The site on this target, a DNA ligase D 3'-phosphoesterase domain-containing protein from Pseudomonadota, mixes hydrophobic strand residues with loops rich in both kinds of charge. A binder has to cover the nonpolar surface without stranding polar groups away from water. The binder here is a nanobody, and both chains are numbered sequentially rather than by an antibody scheme. All structures and binding outcomes are computed, not measured.

Target: MANKLAKYRAKRDFEKTQEPSGATAVRKAEYPRFVIQKHDASRLHYDLRLEHDGVFKSWAVTKGPSLNPKDKRLAVEVEDHPLDYGDFEGTIPKGEYGGGTVMLWDRGFWLPEGTDDIDAALRKGELKFVLAGDKLQGGWVLVRLKNDRDGSGKRNNWLLIKHKDDWSSSDGDAAVRKEKSVASGRTMQQIADGKGKAPTPFMLSGKHSGAKPDAVWHSNRSDKSASAPPAKKVTAKRKVASKKPGKAPIKKPAVKRVSAARRA

Starting nanobody: EVQLVESGGGLVQAGGSLRLSCAASGFTLSNSITTWYRQAPGKEREWVAAIANYDDTDYADSVKGRFTISRDNSKNTVYLQMNSLKPEDTAVYYCNVLDRLSSKSTSYYWGQGTQVTVSS

In silico complex, binder last:
């Protein structure tokens, strides 16, 4: 448990943030849960999180899930996340690691398909599963690519593919056009503005459900620069002479990194 | 033979209550995930509520606080208690069951649906 979250914790400053640290106990459940957090960061993406072995196994799906079985959507594997992170909906300031707005876009339960040995499926690079969520249902597969896109050798790139069933559609983007939080009914703009209903808990017990509509997370700014949207770092325009904006211009990424999510 | 049978629908005035039942035969609900959906004519099917066990529930925002999903394992039945009904709740309600045990996509079961009509 603790070792699995070391990377997540190293990227956050919990004294400055309302983002979960993983120290809060989640309620026990007999069925593994999933969450998809829509993250409006430097690049919009959807973080798919599957509960397994006390953590969320996580992928950043850069174009979002498609309901069309013919579509193959890039899913970049990122660090494991704590289970109580599955109730986080809020903002991370621009310029910080993972800056942007985080929405609880979908949630529910998931089950492996064809095998109960999830660790073996992950090592093999092929995980078939079923989602039982508000927005996403039915059969899916994650398949790891043989070649990494950036030559790093890490093999973090997977494809998320919908299986043909009662829940598939030739309109692949039908699900991603559903733009409201399942936890609060809010739009992304309402979350960014800190307005509307607070998200309802799904991972935490009711006595720990103190979520606020205006949750804000502050990351450690001494992290490597790339974190954020430059945001204008306004800074980037005017400061060029005085500072390297640093930021990430080079390794982009993609995505890899999500924020609230990725790192959440 | 595997069957899911919904019942408990009917006509009710706004503000009233109904309890829907989804009774299973030929398999056991205690190791499954049950979801209620509803569909009004000409509209897409809408997710309403789900139960994995007594404490693992979730609800659509439009019904939270008014509807309660529950399961009685001794009767192999899932219920949807619907209170404070509104005309917007008028639809055919369907239960769908996903078998928990290393399920394959063919493990989904659908009921026939039960009509709920809420008059103003």
């Amino acid at each position: 448990m603790a070792n699995k979250l070391a990377k997540y914790r190293a990227k956050r400053d919990f004294e400055k943030t309302q983002e979960p640290s993983g120290a809060t106990a989640v309620r026990k459940a007999e069925y593994p849960r999933f969450v998809i957090q829509k993250h409006d960061a430097s690049r919009l993406h959807y973080d798919l999180r599957l509960e397994h072995d006390g953590v969320f196994k996580s992928w950043a799906v850069t174009k979002g899930p498609s309901l069309n079985p013919k579509d193959k959507r890039l899913a970049v594997e990122v660090e494991d996340h704590p289970l109580d992170y599955g109730d986080f909906e809020g903002t991370i300031p621009k310029g910080e690691y993972g800056g942007g707005t985080v929405m609880l876009w979908d949630r529910g339960f998931w089950l492996p398909e064809g095998t109960d040995d999830i660790d073996a499926a992950l090592r093999k690079g092929e995980l078939k599963f079923v989602l039982a969520g508000d927005k996403l249902q039915g059969g899916w597969v994650l398949v790891r690519l043989k070649n990494d896109r950036d030559g790093s050798g890490k093999r973090n790139n997977w494809l998320l593919i919908k299986h043909k069933d009662d829940w598939s559609s030739s309109d692949g983007d039908a699900a991603v056009r559903k733009e409201k939080s399942v936890a609060s009914g809010r739009t992304m703009q309402q979350i960014a503005d800190g307005k509307g209903k607070a998200p309802t808990p799904f991972m935490l017990s009711g006595k720990h459900s103190g979520a606020k509509p205006d949750a804000v997370w502050h990351s450690n700014r001494s992290d490597k620069s790339a974190s954020a949207p430059p945001a204008k770092k306004v800074t980037a325009k005017r400061k060029v002479a005085s500072k390297k904006p640093g930021k990430a211009p080079i390794k982009k990424p993609a995505v890899k990194r999500v924020s609230a999510a990725r790192r959440a | 033979e595997v069957q899911l049978v919904e019942s408990g629908g009917g006509l009710v005035q706004a503000g009233g209550s109904l309890r829907l039942s989804c009774a299973a035969s030929g398999f056991t609900l205690s190791n499954s995930i049950t979801t209620w959906y509803r569909q009004a004519p000409g509209k897409e099917r809408e997710w309403v509520a789900a139960i994995a066990n007594y404490d693992d529930t979730d609800y659509a925002d439009s019904v939270k606080g008014r509807f309660t999903i529950s399961r009685d394992n001794s009767k192999n039945t899932v219920y949807l208690q619907m209170n404070s009904l509104k005309p917007e709740d008028t639809a055919v309600y369907y239960c769908n069951v996903l078998d928990r045990l290393s399920s394959k996509s063919t493990s989904y079961y659908w009921g026939q649906g039960t009509q709920v009509t809420v008059s103003s």

Each round mutates the parent, the best design so far. Mutated positions always belong to the binder.

## Round 1: S32->G/L101->E

In CDR1, S32 makes a backbone hydrogen bond to target Y31, while L101 in CDR3 has no steady contact. With S32->G/L101->E, affinity will probably increase, and both mutations carry forward. G32 only grazes Y31 and E101 finds no lasting partner, so the contacts explain neither the gain nor which mutation supplies it.

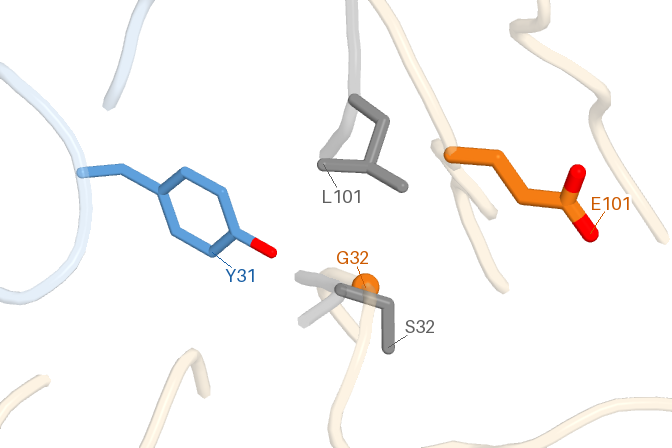
S32->G/L101->E with target Y31, showing old side chains in gray, new ones in orange and target residues in blue. These views use one predicted model apiece and draw its polar contacts as dashes; only those that persist from model to model count as bonds in the text.

## Round 2: D58->Y

D58 in CDR2 forms a salt bridge with target R107. The D58->Y variant is predicted to perform far worse than the parent. The tyrosine lies against target R27, F109 and F202, but the pose shifts and binder A52 loses target F109. The bulky ring may gain its contacts at its neighbors' expense.

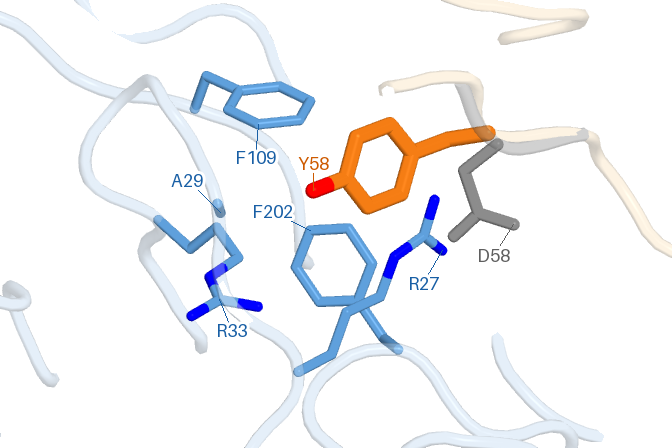
D58->Y near target R27, A29, R33, F109 and F202, with the old binder laid onto the new pose.

## Round 3: Y108->L

Y108 in CDR3 lightly brushes target V130, G138, G139 and W167. The Y108->L variant is expected to be a much weaker binder, and no reliable pose emerges. Such faint contacts hardly explain the drop, though leucine lacks both the flat ring and the hydroxyl.

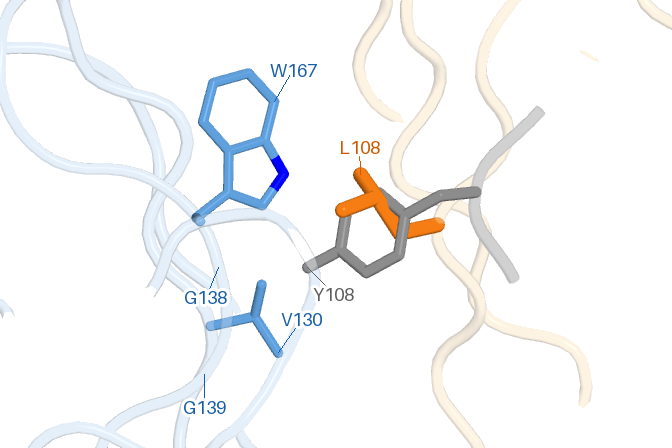
Y108->L with target V130, G138, G139 and W167.

## Round 4: A52->P

A52 in CDR2 rests against target Y31 and F109. In silico, A52->P should lower affinity sharply. The complex has no dependable model, perhaps because proline removes a backbone NH and constrains the loop where a small residue fits against two rings.

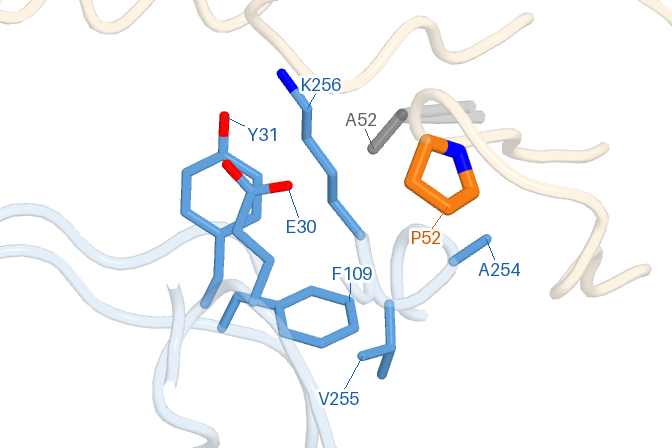
A52->P with target E30, Y31, F109, A254, V255 and K256.

## Round 5: I33->F/A52->F

I33 in CDR1 touches target Y31, F109 and A132, sharing the first two with A52. With I33->F/A52->F, affinity will probably decrease. F33 keeps all three partners, but F52 retains only F109, and the shifted pose costs CDR2 its contacts with target A29 and E30. Two added rings may overfill this patch, though their effects cannot be separated.

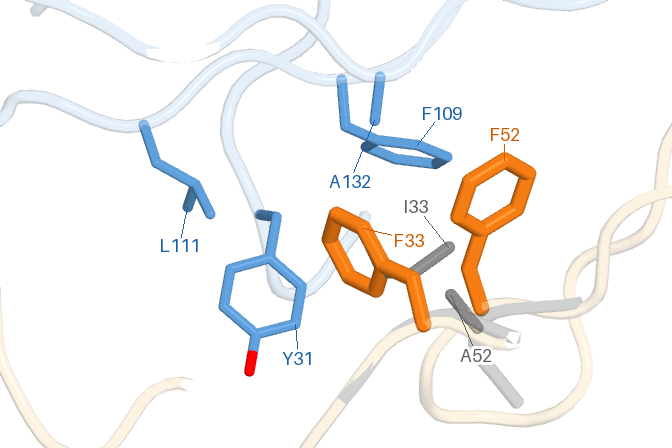
I33->F/A52->F near target Y31, F109, L111 and A132, with the old binder laid onto the new pose.

## Round 6: A52->K/R100->K

A52 sits on the aromatic pair, while R100 in CDR3 touches target L111 and hydrogen-bonds to the P112 backbone. The A52->K/R100->K variant is computed to perform far worse than the parent and yields no trustworthy pose. Either mutation could be responsible: one puts a long, charged chain in a snug nonpolar spot, and the other gives up arginine's broad hydrogen-bonding group.

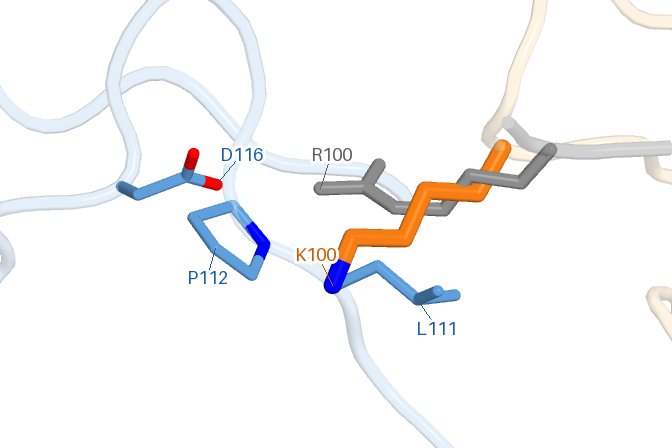
R100->K near target L111, P112 and D116, with the variant laid onto the earlier pose.

## Round 7: A52->D

This round changes only the alanine facing target Y31 and F109. The A52->D variant is predicted to be a much weaker binder, with no credible placement on the target. Burying a carboxylate against aromatic rings is probably costly, and the results at this position together suggest a need for something small, uncharged and easy on the backbone.

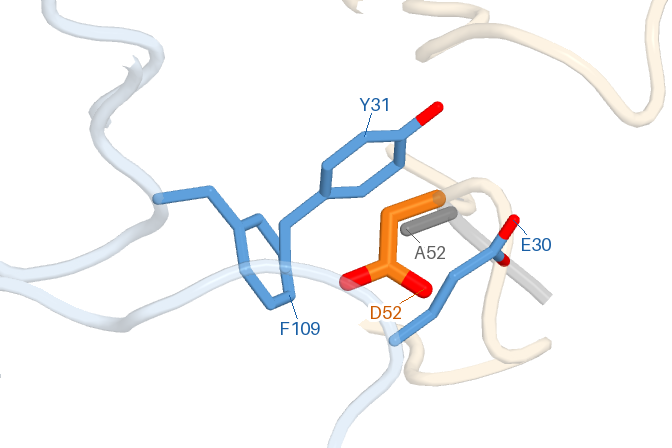
A52->D near target E30, Y31 and F109, with the variant laid onto the earlier pose.

## Round 8: S30->E/R100->L

S30 in CDR1 skims target E30 and Y31, and R100 holds target L111 and the P112 backbone. In silico, S30->E/R100->L should lower affinity greatly, and the pose is unresolved. The new glutamate may repel target E30, and leucine cannot replace arginine's side-chain hydrogen bonding, but neither is tested alone.

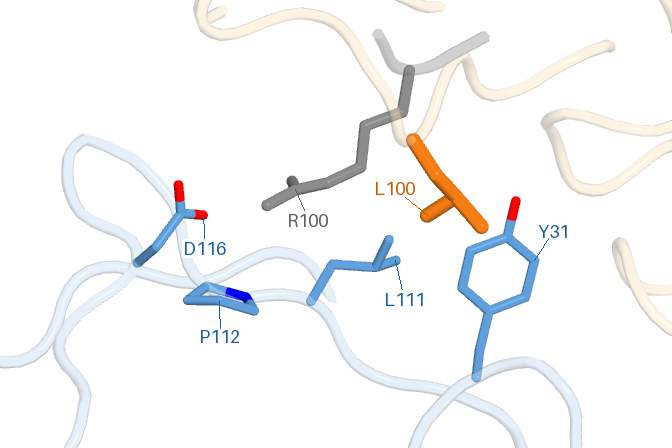
R100->L near target Y31, L111, P112 and D116, with the variant laid onto the earlier pose.

## Round 9: G32->N/S103->P

G32 grazes target Y31. S103 in CDR3 touches target E113 and T115 and hydrogen-bonds to D116 and the G114 backbone. With G32->N/S103->P, affinity will probably fall. N32 makes a backbone bond to Y31 and P103 keeps the one to G114, but the D116 bond disappears and the pose moves. Losing the serine hydroxyl is one plausible cause, though both mutations could contribute.

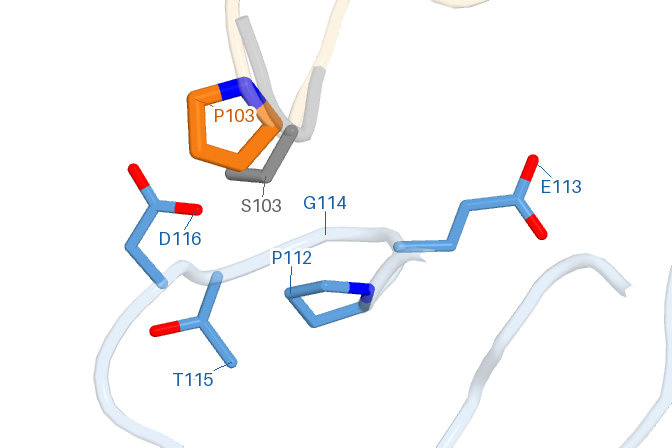
S103->P with target P112, E113, G114, T115 and D116.

## Round 10: K104->G

K104 in CDR3 leans on target G114. The K104->G variant is predicted to perform better than the parent and replaces it. G104 makes a backbone-to-backbone hydrogen bond with G114. As the pose shifts, binder T106 bonds to target E113, binder Y37 bonds to target W167, and binder L98 reaches target A132, while L98 and R100 leave target L111. Glycine's flexibility probably lets CDR3 settle closer along this target loop.

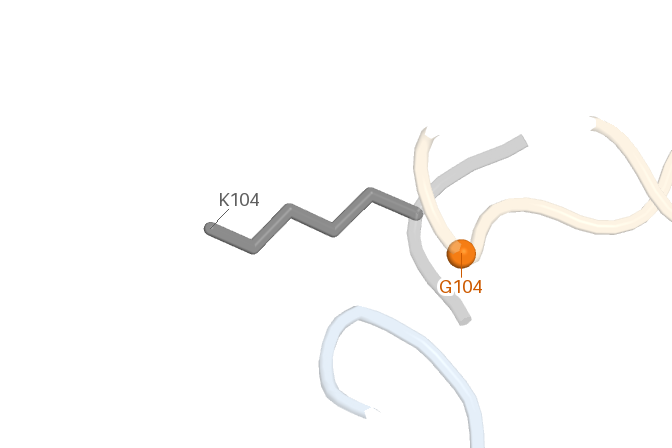
K104->G, with the old binder laid onto the new pose and no target residue near enough to draw.

## Round 11: N31->R/Y109->R

N31 in CDR1 makes a backbone hydrogen bond to target Y31, and Y109 in CDR3 covers target V255. The N31->R/Y109->R variant is expected to be a much weaker binder. R31 keeps the bond, but R109 has no steady partner, and the altered pose breaks the bond from binder Y37 to target W167. Arginine may be a poor cover for valine, although the two mutations are not separated.

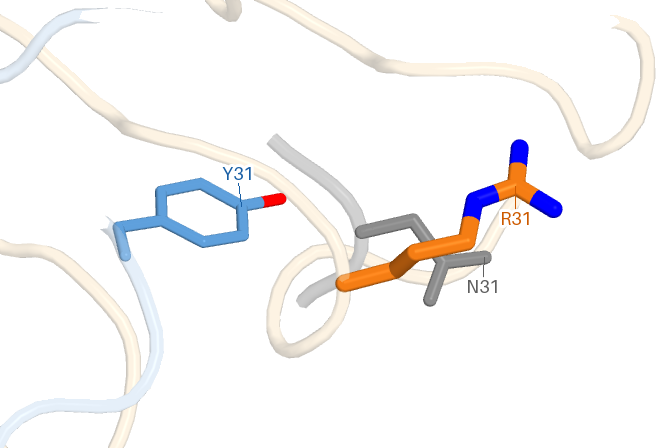
N31->R with target Y31.

## Round 12: N96->L/Y109->F

N96, at the base of CDR3, lies against target W167, and Y109 against target V255. In silico, N96->L/Y109->F should lower affinity steeply. L96 stays on W167 and F109 of the binder moves to target V258, while binder I33, Y37 and W47 all lose contacts as the pose shifts. Both mutations remove polar groups that may help position the loop, and either could matter.

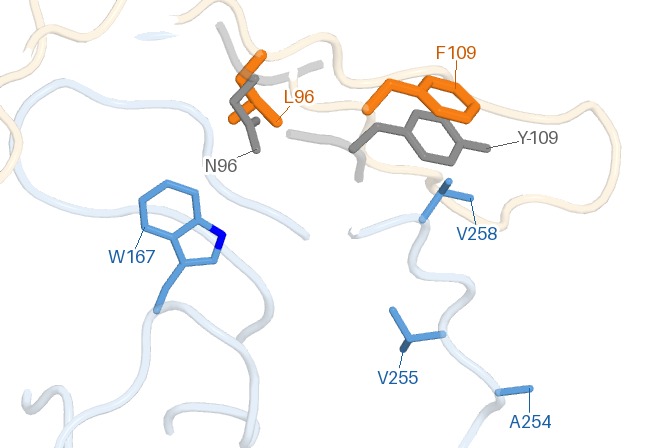
N96->L/Y109->F with target W167, A254, V255 and V258.

## Round 13: Y59->H

Y59 in CDR2 makes only glancing contact with target V182. With Y59->H, affinity will probably stay about the same, and the parent is kept. Histidine has no steady contact, consistent with a peripheral position that contributes little.

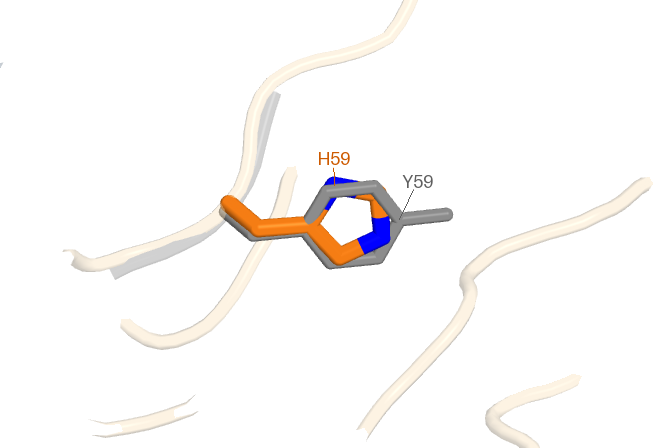
Y59->H, with no target residue near enough to draw.

## Round 14: N53->S/Y108->L

N53 in CDR2 hydrogen-bonds to target E30. In this parent, Y108 nestles between target D165 to W167 and K256 to V258, with hydrogen bonds to D166 and the K256 backbone. The N53->S/Y108->L variant is computed to perform far worse than the parent, with no convincing pose. Y108->L alone has a similar effect in round 3, so it may suffice here, leaving the effect of N53->S unknown.

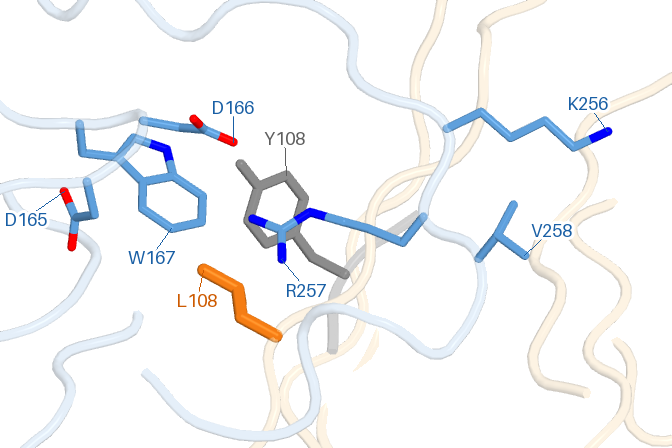
Y108->L with target D165, D166, W167, K256, R257 and V258.

## Round 15: N96->K

N96 again starts against target W167. The N96->K variant is predicted to be a much weaker binder and cannot be placed reliably. Lysine's length and charge may be hard to accommodate here. Together with round 12, this tentatively suggests a preference for a compact, neutral, polar residue.

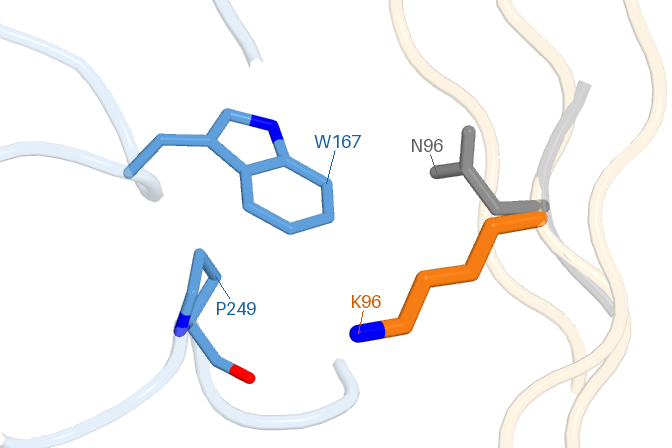
N96->K with target W167 and P249.

## Round 16: D58->L

D58 pairs with target R107 and now also touches target F202. In silico, D58->L should leave affinity essentially unchanged, so the parent stays. Leucine packs against both residues, perhaps making up for the lost salt bridge. Charge therefore seems dispensable here, which points to bulk or shape as tyrosine's problem in round 2, albeit on a different parent.

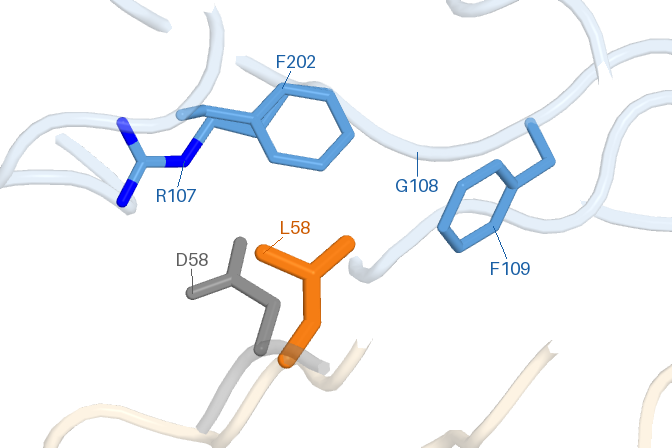
D58->L with target R107, G108, F109 and F202.

## What the target wants

The best design comes from round 10 and carries S32->G/L101->E/K104->G. It is predicted to bind far better than the start, with a confidently modelled interface.

Final nanobody: EVQLVESGGGLVQAGGSLRLSCAASGFTLSNGITTWYRQAPGKEREWVAAIANYDDTDYADSVKGRFTISRDNSKNTVYLQMNSLKPEDTAVYYCNVLDRESSGSTSYYWGQGTQVTVSS

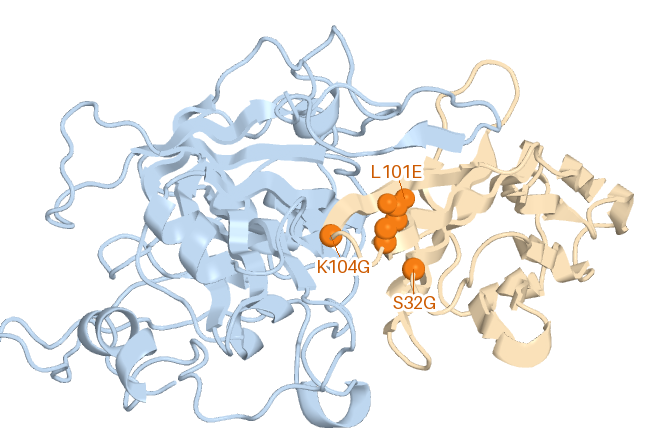
The final complex, with the target in pale blue, the binder in pale orange and side chains that differ from the start as orange spheres.

The predictions favor modest nonpolar side chains against target Y31 and F109, supplied by binder I33 and A52. At target W167 they favor keeping binder N96 and Y108, supported by framework Y37 and W110, with Y108 also linking target D166 to the K256 to V258 stretch.

Along target P112 to D116, the models prefer a flexible CDR3 with glycine at 104. Binder R100 and Y109 are sensible to retain, though neither is tested alone. Salt bridges from binder D56, D58 and D61 reach target R27, R107 and K197, but position 58 also accepts leucine, and 59 accepts histidine.

The predictions disfavor proline or charge at binder position 52, paired aromatics at 33 and 52, tyrosine at 58, lysine at 96 and leucine at 108. Overall, they favor close backbone fit over added bulk.